A binder for this site on 2-dehydro-3-deoxy-D-gluconate 5-dehydrogenase from Geodia barretti faced an awkward chemical problem. Much of the surface was glycine, alanine and leucine, offering exposed backbone and nonpolar patches but few side-chain partners for hydrogen bonds, while polar and charged residues lay nearby. The binder was a nanobody of 125 residues, numbered here sequentially along the chain, as is the target, rather than by an antibody scheme.

Target sequence: MSNSNGDMFDLTGRVALVTGGNGGLGLGMALGLANAGADIAIAARNADKNAAAVSAIEATGRRAFAIPTDVTSDSDIDDMASRAIAHFGHVDILINNAGATVRKAPEDTTAAEWDNVLDVNLRAAFLSCRAIHPHFKAQGGGKIISIGSMFSIFGGGGSGVPYSSSKGGIVQLAKSFAVAWAGDNIQSNAILPGWFMTELTQAIPESQPERYDLINKRIPMGRWGTPTSFRARRYSWPVARRTT

Starting nanobody: EVQLLESGGGLVQPGGSLRLSCAASGRTDSILLMGWFRQAPGKGREFVATIDWRGGSTYYGDSVKGRFTISRDNSKNTAYLQMNSLRAEDTAVYYCAAAEFFTKYVAIPLVYDYWGQGTQVTVSS

The predicted pose of the binder on its target:
């Protein structure tokens, strides 16, 4: 570790498993984690996007492994966990990022469309956490980061009722696992995109490592504040001793 | 969801200028990055420019630095690409792209969630 670099977020030797990690926000997070030193497993359905995402992650100098995964399949979720562990020998961080939405008026949204959104966004996160738990417990800890939304707190507008419901559930899921698994040294947090993404996806590469926060050690678990405080400001994490 | 519509492409002589527009509609208040990629025949998508939608910071591909300028008008949910000193190698379909999150990995097409249909820019005498 270099003394001249100051404090950088360092994940050297860690492995992160990212659901939905082959594009969009998931790939941005995977790249940020890789640039901080982590090796990456991505779990997603599309083989071509998986291959391209692996290439992008490997360009950081880290190892990457893609696992074809449909998160609505219980066996795929179990296979995802076991295959990531088998490939790297361990997993330290689980990112629950896979997501879906249905952009219809609520009166036009079918029960099947509702079920699918909840299955992808909420049920899959629960099952993924359950699947990785024996491994985290056996190795003496682990981290779970579940990706919420601004609508986890404020109740989304028109076209996003199943999505907003599922993302409200994600926040409670993260809090509940934090309580249930504290004795196993497993941390569980929810992150709202747009409020944490600069700190998670920005490795400190070229010019300015400012506003880089230590996300995993001291970020308050489930401390989203009151709904009013989250509505009133965009949240940014200070780095040092984790002021909230 | 977000829809992106490019305009302003066309035929231009070498050394000339062209201004592209990308109008966003739909859930535009969720956009945090908006930018441009281009694709010449037989090639992959090349990063051109991106703007941090709220912060205003701009990012450029090496081949266009100093010649192209990206800007935004938040009131119209529109990004602009001013292209000056155009060269034959700038001939491509230009695609607008947007993401609902900020990332410094702006040059990687896979991190963008929304894409326009593209507008043709042709630089020839």
């Amino acid at each position: 570790m270099s003394n001249s670099n100051g404090d950088m977020f360092d994940l050297t030797g860690r492995v992160a498993l990212v659901t939905g990690g082959n594009g969009g926000l998931g790939l941005g997070m995977a790249l940020g984690l890789a640039n901080a030193g982590a090796d990456i497993a991505i779990a997603a359905r599309n083989a071509d996007k998986n291959a391209a995402a692996v290439s992008a992650i490997e360009a950081t100098g880290r190892r990457a492994f893609a696992i074809p995964t449909d998160v609505t399949s219980d066996s795929d979720i179990d296979d995802m966990a076991s295959r990531a562990i088998a490939h790297f020998g361990h997993v330290d961080i689980l990112i629950n990022n896979a997501g879906a939405t249905v952009r219809k008026a609520p009166e036009d949204t079918t029960a099947a469309e509702w079920d699918n959104v909840l299955d992808v966004n909420l049920r899959a996160a629960f099952l993924s956490c359950r699947a990785i738990h024996p491994h985290f417990k056996a190795q003496g800890g682990g981290k779970i980061i579940s990706i919420g939304s601004m609508f986890s707190i404020f109740g989304g507008g028109g076209s996003g009722v199943p999505y907003s419901s599922s993302k409200g559930g994600i926040v409670q899921l993260a809090k509940s696992f934090a309580v249930a698994w504290a004795g196993d040294n497993i941390q569980s947090n929810a992150i709202l995109p747009g409020w944490f993404m600069t700190e998670l996806t920005q490795a400190i590469p070229e010019s300015q490592p400012e506003r880089y926060d230590l996300i995993n050690k001291r970020i308050p678990m489930g401390r989203w504040g009151t709904p009013t405080s989250f509505r009133a400001r965009r949240y940014s994490w200070p780095v040092a001793r984790r002021t909230t | 969801e977000v829809q992106l519509l490019e305009s302003g492409g066309g035929l231009v002589q070498p050394g000339g200028s062209l201004r592209l527009s990308c109008a966003a509609s739909g859930r535009t208040d969720s956009i945090l990055l908006m930018g441009w990629f281009r694709q010449a025949p037989g090639k992959g998508r090349e990063f051109v420019a991106t703007i941090d939608w709220r912060g205003g910071s701009t990012y450029y591909g090496d081949s266009v630095k100093g010649r192209f300028t990206i800007s935004r008008d938040n009131s119209k949910n529109t990004a602009y690409l001013q292209m000056n000193s155009l060269r034959a190698e700038d001939t491509a379909v230009y695609y607008c792209a947007a993401a609902e999150f900020f990332t410094k990995y702006v040059a990687i097409p896979l991190v963008y969630d929304y894409w326009g249909q593209g507008t043709q820019v042709t630089v020839s005498s």

All structures and outcomes here were computed, so they describe predicted binding and not measurements.

At the start, the nanobody relied mainly on its third binding loop, CDR3. Its Phe101 lay against the target's Gly24 and Leu25, its Tyr105 and Ile108 met the target's Leu31, and its Leu110 and Val111 covered the target's Leu27. Its Lys104 formed a salt bridge with the target's Glu206. Each step edited the current lead, the best design so far, and was judged against it.

The first step was V111P, in CDR3, where the binder's Val111 rested against the target's Leu27. With this edit, predicted affinity fell sharply. The variant could not be placed reliably on the target, so its contacts were unknown. Proline removes a backbone NH and restricts the chain's geometry, which may have distorted this stretch of the loop. The starting design remained the current lead.

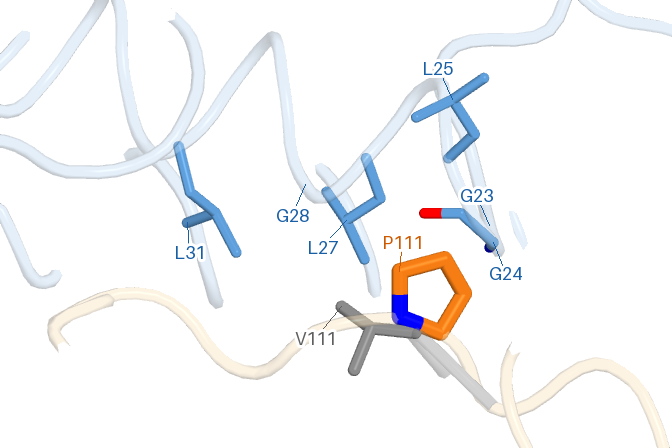
V111P overlaid on the earlier pose near the target's Gly24, Leu27 and Leu31, with the old side chain gray, the new one orange and target residues blue. Here and below, any dashes link polar atoms that lie close in one sampled model; the text goes by what most predictions agree on, which may be fewer bonds.

Next came Y105L. The binder's Tyr105, also in CDR3, lay across the target's Leu31, Gly32 and Asn35 and hydrogen-bonded to the backbone of Leu31. The edit rendered the binder much less potent in the prediction and was dropped. No trustworthy binding arrangement emerged. Leucine is hydrophobic but has no broad, flat face, and it probably covered this patch of helix poorly.

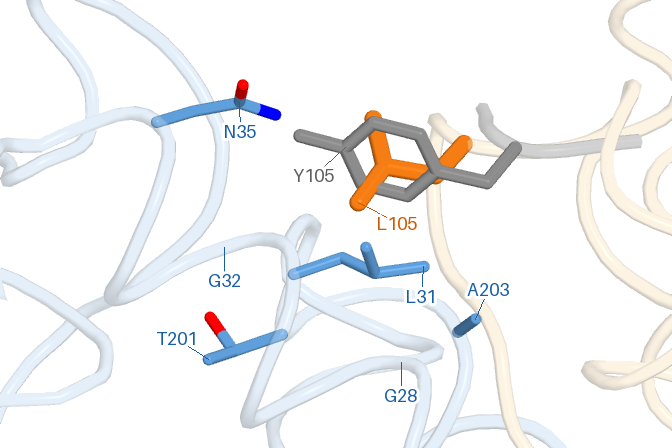
Y105L beside the target's Leu31, Gly32 and Asn35.

D113T replaced a CDR3 aspartate that only grazed the target's Gly24. Once it was made, the modelled interaction was about as strong as before, and the current lead stood. Threonine grazed Gly24 too. The binder moved, bringing its Phe101 against the target's Gly28 and its Lys104 into a hydrogen bond with Asn35, while its Tyr105 left Gly32. The negative charge seemed dispensable.

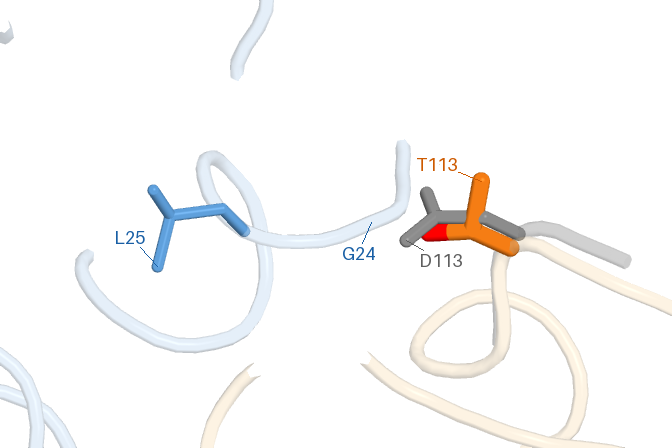
D113T near the target's Gly24 and Leu25.

E100R reversed the charge of the binder's Glu100, a CDR3 residue in marginal contact with the target's Arg103. Predicted affinity stayed roughly put, and the edit was not kept. The binder repositioned, and Arg100 had no lasting partner on the target. Opposite charges can look important in a structure, but this glancing pair had probably contributed little.

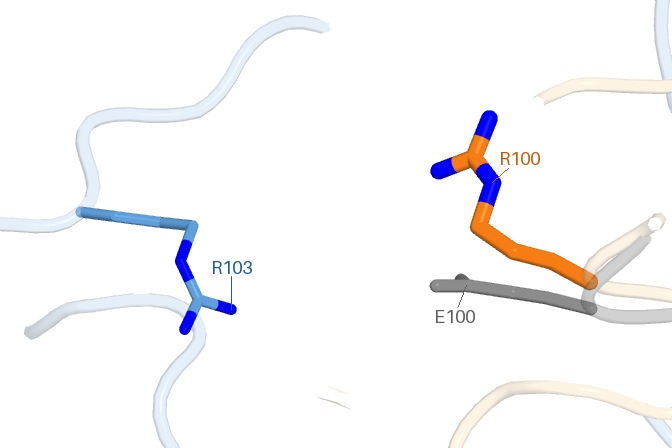
E100R near the target's Arg103.

Y105G removed the side chain of the binder's Tyr105, with its hold on the target's Leu31, Gly32 and Asn35. This left a binder expected to be far weaker than the current lead, and it was discarded. Its position on the target was uncertain. Glycine also loosens a loop, but since leucine had fared badly too, the missing aromatic ring was the simpler explanation.

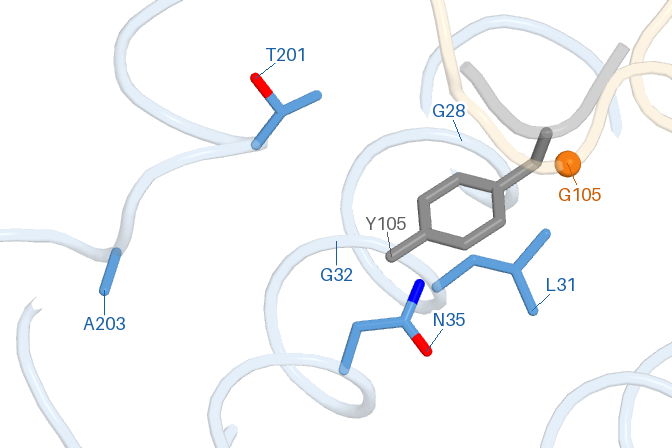
Y105G beside the target's Leu31, Gly32 and Asn35.

F102Y added a hydroxyl to the binder's Phe102, a CDR3 residue without a persistent target contact. With it in place, the computed interaction was strengthened, and the variant became the current lead. The binder settled differently, with both Tyr102 and Phe101 against the target's Met197. Aromatic rings pair well with methionine, so this packing may have helped, although the contacts revealed no direct role for the hydroxyl.

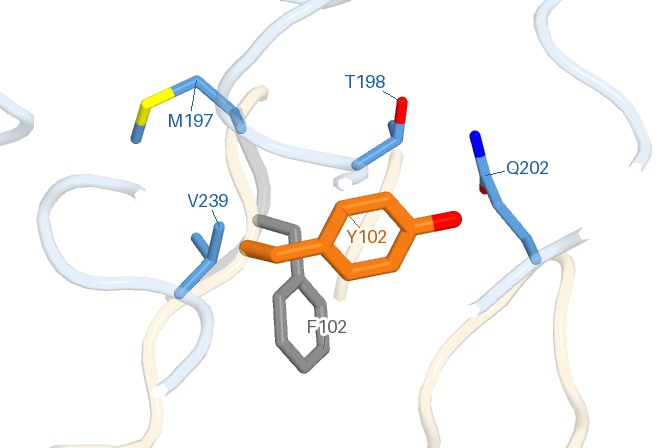
F102Y with the target's Met197, Thr198 and Gln202.

The following step was L110M. The binder's Leu110, in CDR3, nestled among the target's Leu27, Ala52 and Ala53, and its backbone hydrogen-bonded to that of Gly24. On changing to methionine, predicted affinity dropped steeply, so leucine stayed. The model gave no dependable placement. Methionine is similarly greasy but longer and more flexible, and it may have fitted this small hollow badly.

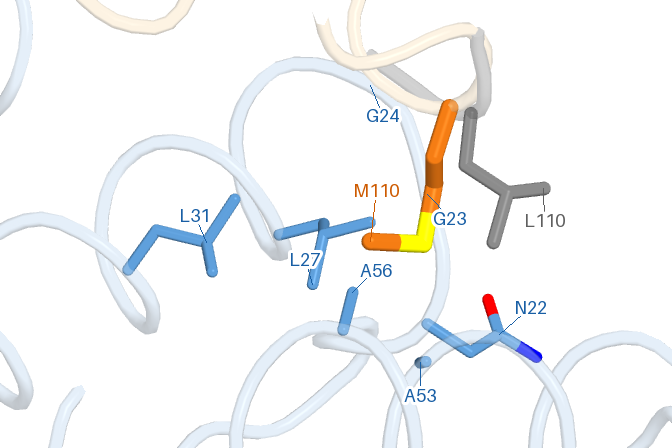
L110M overlaid on the earlier pose near the target's Gly24, Leu27 and Ala53.

L110I exchanged the same leucine, seated against the target's Leu27, Ala52 and Ala53, for its isomer. This also made the binder much less potent by prediction and was set aside. Again the bound position was unresolved. Isoleucine branches closer to the backbone, which could disturb the packing or the hydrogen bond to the target's Gly24. Together, the two edits suggested that shape mattered here beyond hydrophobicity.

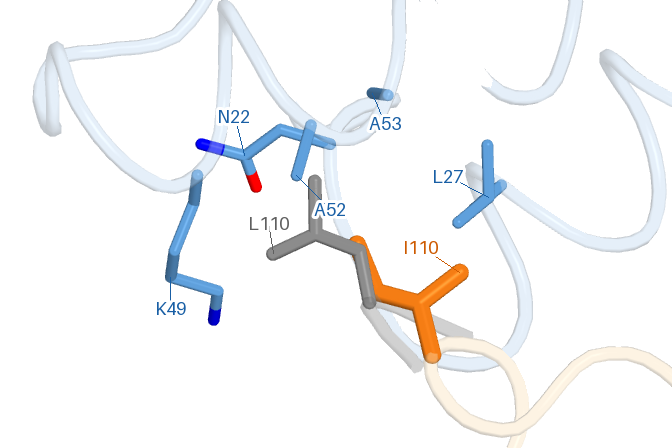
L110I among the target's Leu27, Ala52 and Ala53.

V111I lengthened the binder's Val111, which touched the target's Leu27, by one carbon. Once it was made, the predicted interaction grew stronger, and this design, carrying F102Y as well, took over as the current lead. Ile111 still met Leu27, with the binder somewhat repositioned. Unlike proline, isoleucine preserves valine's backbone NH and branching, and its extra carbon probably filled the contact more fully.

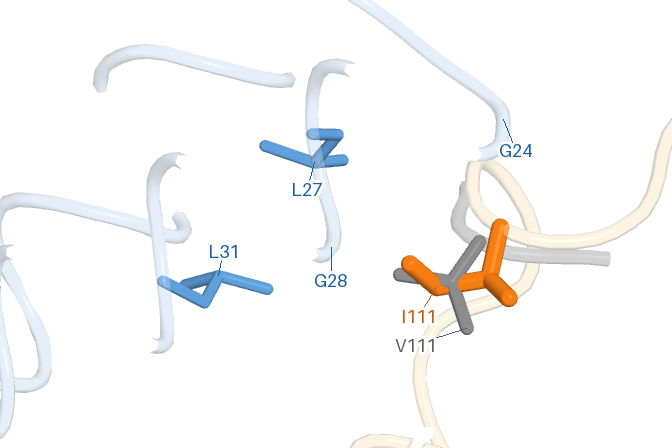
V111I beside the target's Leu27, Gly28 and Leu31.

R54A trimmed the binder's Arg54, in CDR2, which had no regular contact with the target. Affinity was predicted to stay much the same, and the current lead was retained. The binding position changed, but alanine found no partner either. Losing a long, charged side chain apparently cost little when it had been holding nothing.

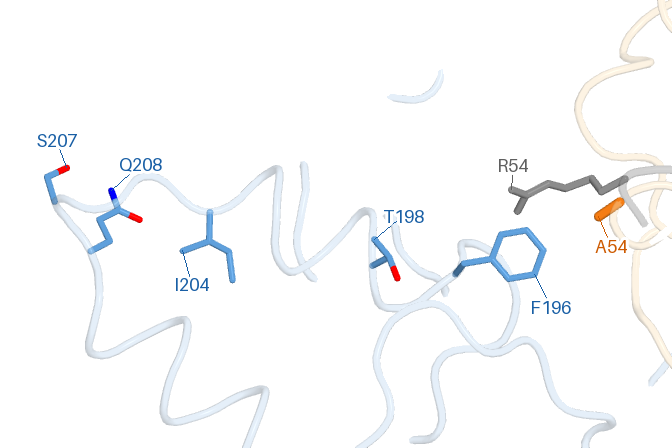
R54A near the target's Phe196, Ile204 and Gln208.

R27D reversed a charge in CDR1, where the binder's Arg27 touched the target's Gly158 and sat close to the like-charged Arg103. The edit left the binder about equally potent in the model and was not adopted. Asp27 did form a salt bridge with Arg103 as the binder moved. Exposed ion pairs often barely repay the cost of shedding water, and the lost Gly158 contact may have offset any gain.

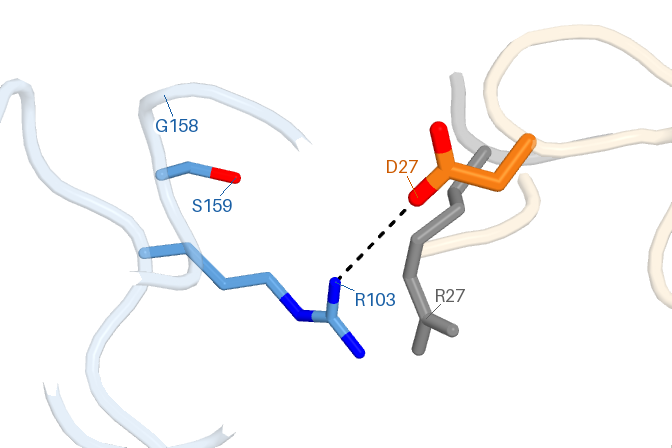
R27D with the target's Arg103, Gly158 and Ser159.

Y114T took the ring from the binder's Tyr114, a CDR3 residue that merely brushed the target's Arg103. Afterwards the computed interaction was essentially preserved, so the current lead did not change. The binder adjusted its position, and Thr114 made no consistent contact. This tyrosine, unlike Tyr105, seemed too peripheral for its ring to matter.

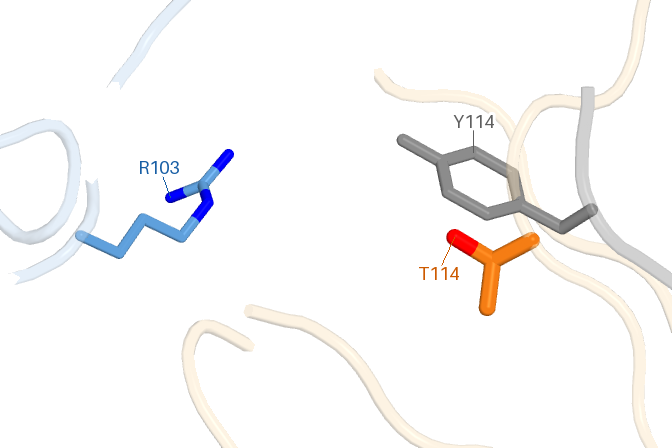
Y114T near the target's Arg103.

F101M altered the binder's Phe101, the CDR3 ring lying against the target's Gly24 and Leu25. With methionine there, expected affinity decreased greatly, and phenylalanine was kept. In a shifted arrangement, Met101 reached both residues and Gly28 as well, so the list of partners did not explain the loss. A rigid, flat ring may simply sit better on exposed glycine backbone than a flexible chain does.

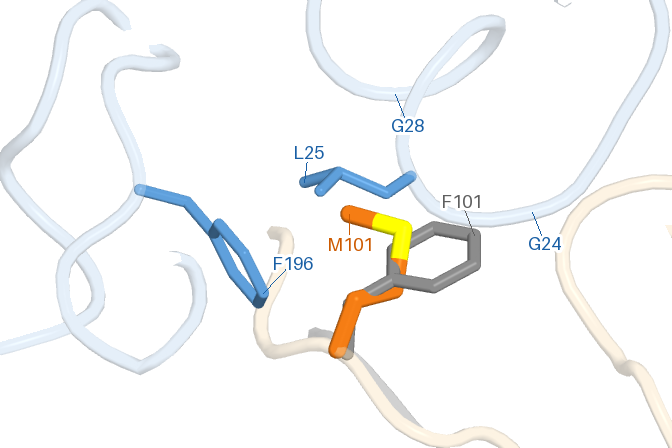
F101M with the target's Gly24, Leu25 and Gly28.

D113L revisited the binder's Asp113, still at the fringe of the target's Gly24. It rendered the binder far less potent in the prediction and was rejected. No convincing complex was obtained, and so faint an original contact could not account for that. Threonine had been tolerated in an earlier design, so charge loss was an unlikely cause. A bulkier, wholly nonpolar residue may have upset the loop's conformation.

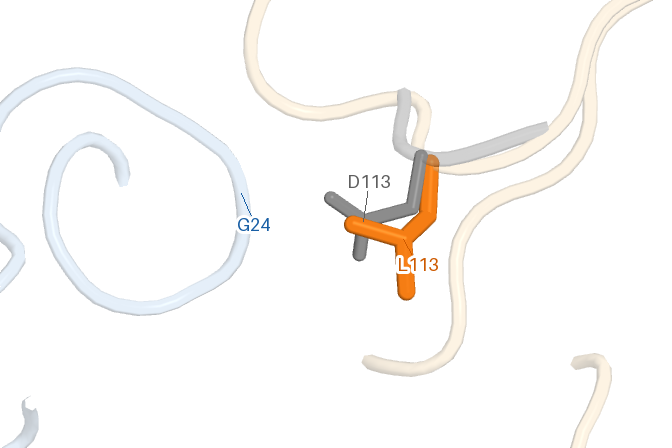
D113L overlaid on the earlier pose near the target's Gly24.

Y105W enlarged the ring of the binder's Tyr105, which still covered the target's Leu31, Gly32 and Asn35 but no longer showed its hydrogen bond. Once the edit was made, the modelled interaction was strengthened, and it joined F102Y and V111I in the current lead. Trp105 kept the same partners. Elsewhere, the binder's Asp52 gained a hydrogen bond to the target's Gln208, its Phe101 reached Thr201, and its Tyr102 reached Pro205. Set beside leucine and glycine, tryptophan suggested that this patch rewarded a broad aromatic surface.

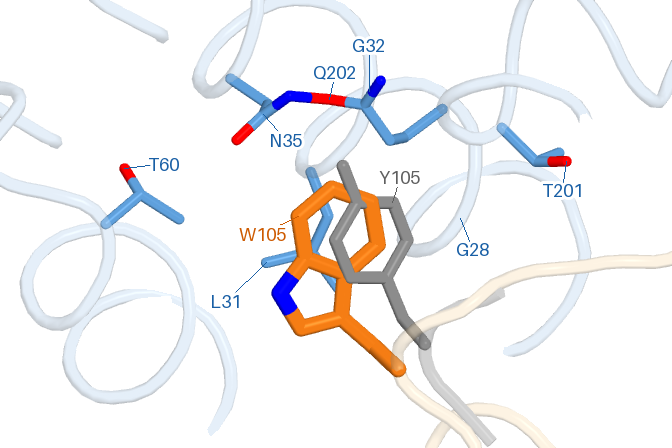
Y105W beside the target's Leu31, Gly32 and Asn35.

D52E extended the binder's Asp52, in CDR2, which hydrogen-bonded to the target's Gln208 and formed a salt bridge with Arg211. Predicted affinity hardly moved, and aspartate was retained. Glu52 held neither partner, while the binder's Arg27 gained a hydrogen bond to the target's Ser159. Either the lost polar contacts were worth little or the new one compensated.

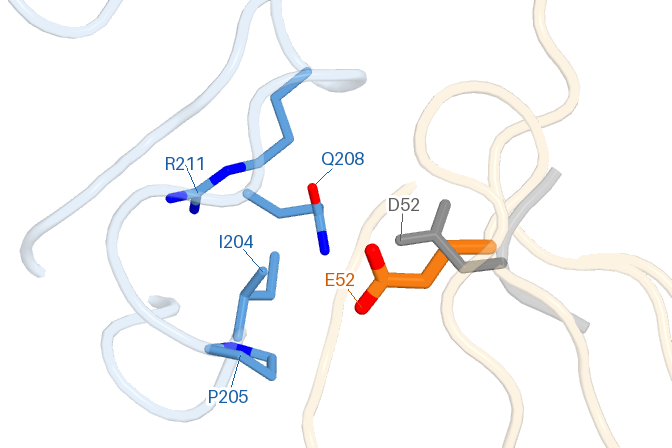
D52E near the target's Gln208 and Arg211.

T103N changed the binder's Thr103, a CDR3 residue hydrogen-bonded to the backbone of the target's Thr201. The result was a binder predicted to be much weaker, and it was not carried forward. Asn103 lost that bond and only skimmed the target's Gly24 and Gly28. As the binder moved, its Phe101 left Gly24 and Thr201, and its Asp52 lost the bond to Gln208. New contacts, including its Phe101 with the target's Pro193 and its Trp105 with Gly28, evidently did not compensate. Threonine's short reach had probably helped hold the loop in register.

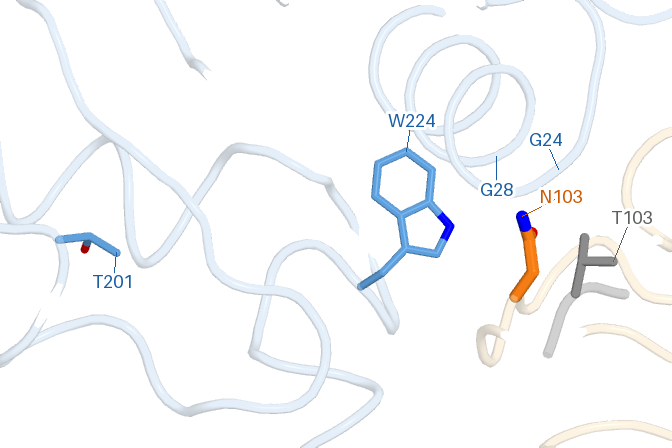
T103N with the target's Gly24, Gly28 and Thr201.

The best design overall carried F102Y, V111I and Y105W. Its predicted binding was far better than that of the start, and its interface was modelled with confidence.

Final nanobody: EVQLLESGGGLVQPGGSLRLSCAASGRTDSILLMGWFRQAPGKGREFVATIDWRGGSTYYGDSVKGRFTISRDNSKNTAYLQMNSLRAEDTAVYYCAAAEFYTKWVAIPLIYDYWGQGTQVTVSS

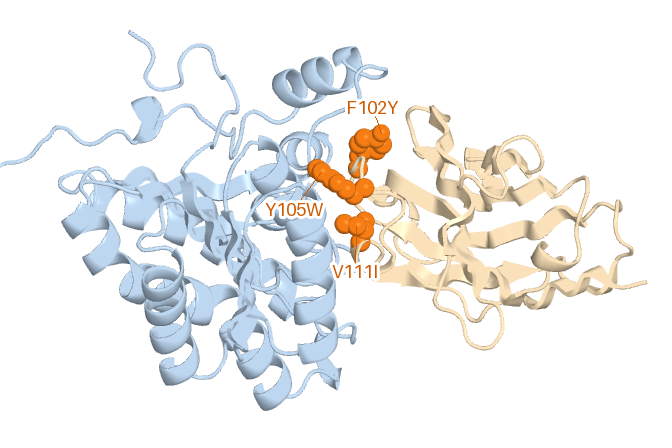
The whole final complex, with the target pale blue, the binder pale orange and the side chains that differ from the start as orange spheres.

For this target, the predictions favored a CDR3 with closely fitted aromatic and branched side chains. They favored phenylalanine at binder position 101, over the target's Gly24, Leu25, Gly28 and Thr201, and a large aromatic at 105, preferably tryptophan, over Leu31, Gly32 and Asn35. Around the target's Leu27, they favored leucine at binder position 110, with its backbone bonded to Gly24, and isoleucine at 111. Tyrosine at 102, finally lying against the target's Pro205, and threonine at 103, bonded to the backbone of Thr201, secured the neighboring stretch.

The charge edits at binder positions 27, 54 and 100, and the changes at 52 and 114, made little predicted difference, even when a salt bridge was made or lost. The computed results argued against methionine at 101 or 110, asparagine at 103, leucine or glycine at 105, isoleucine at 110, proline at 111 and leucine at 113. On this surface, the predictions favored the right side-chain shape over added charge pairing or hydrophobicity alone.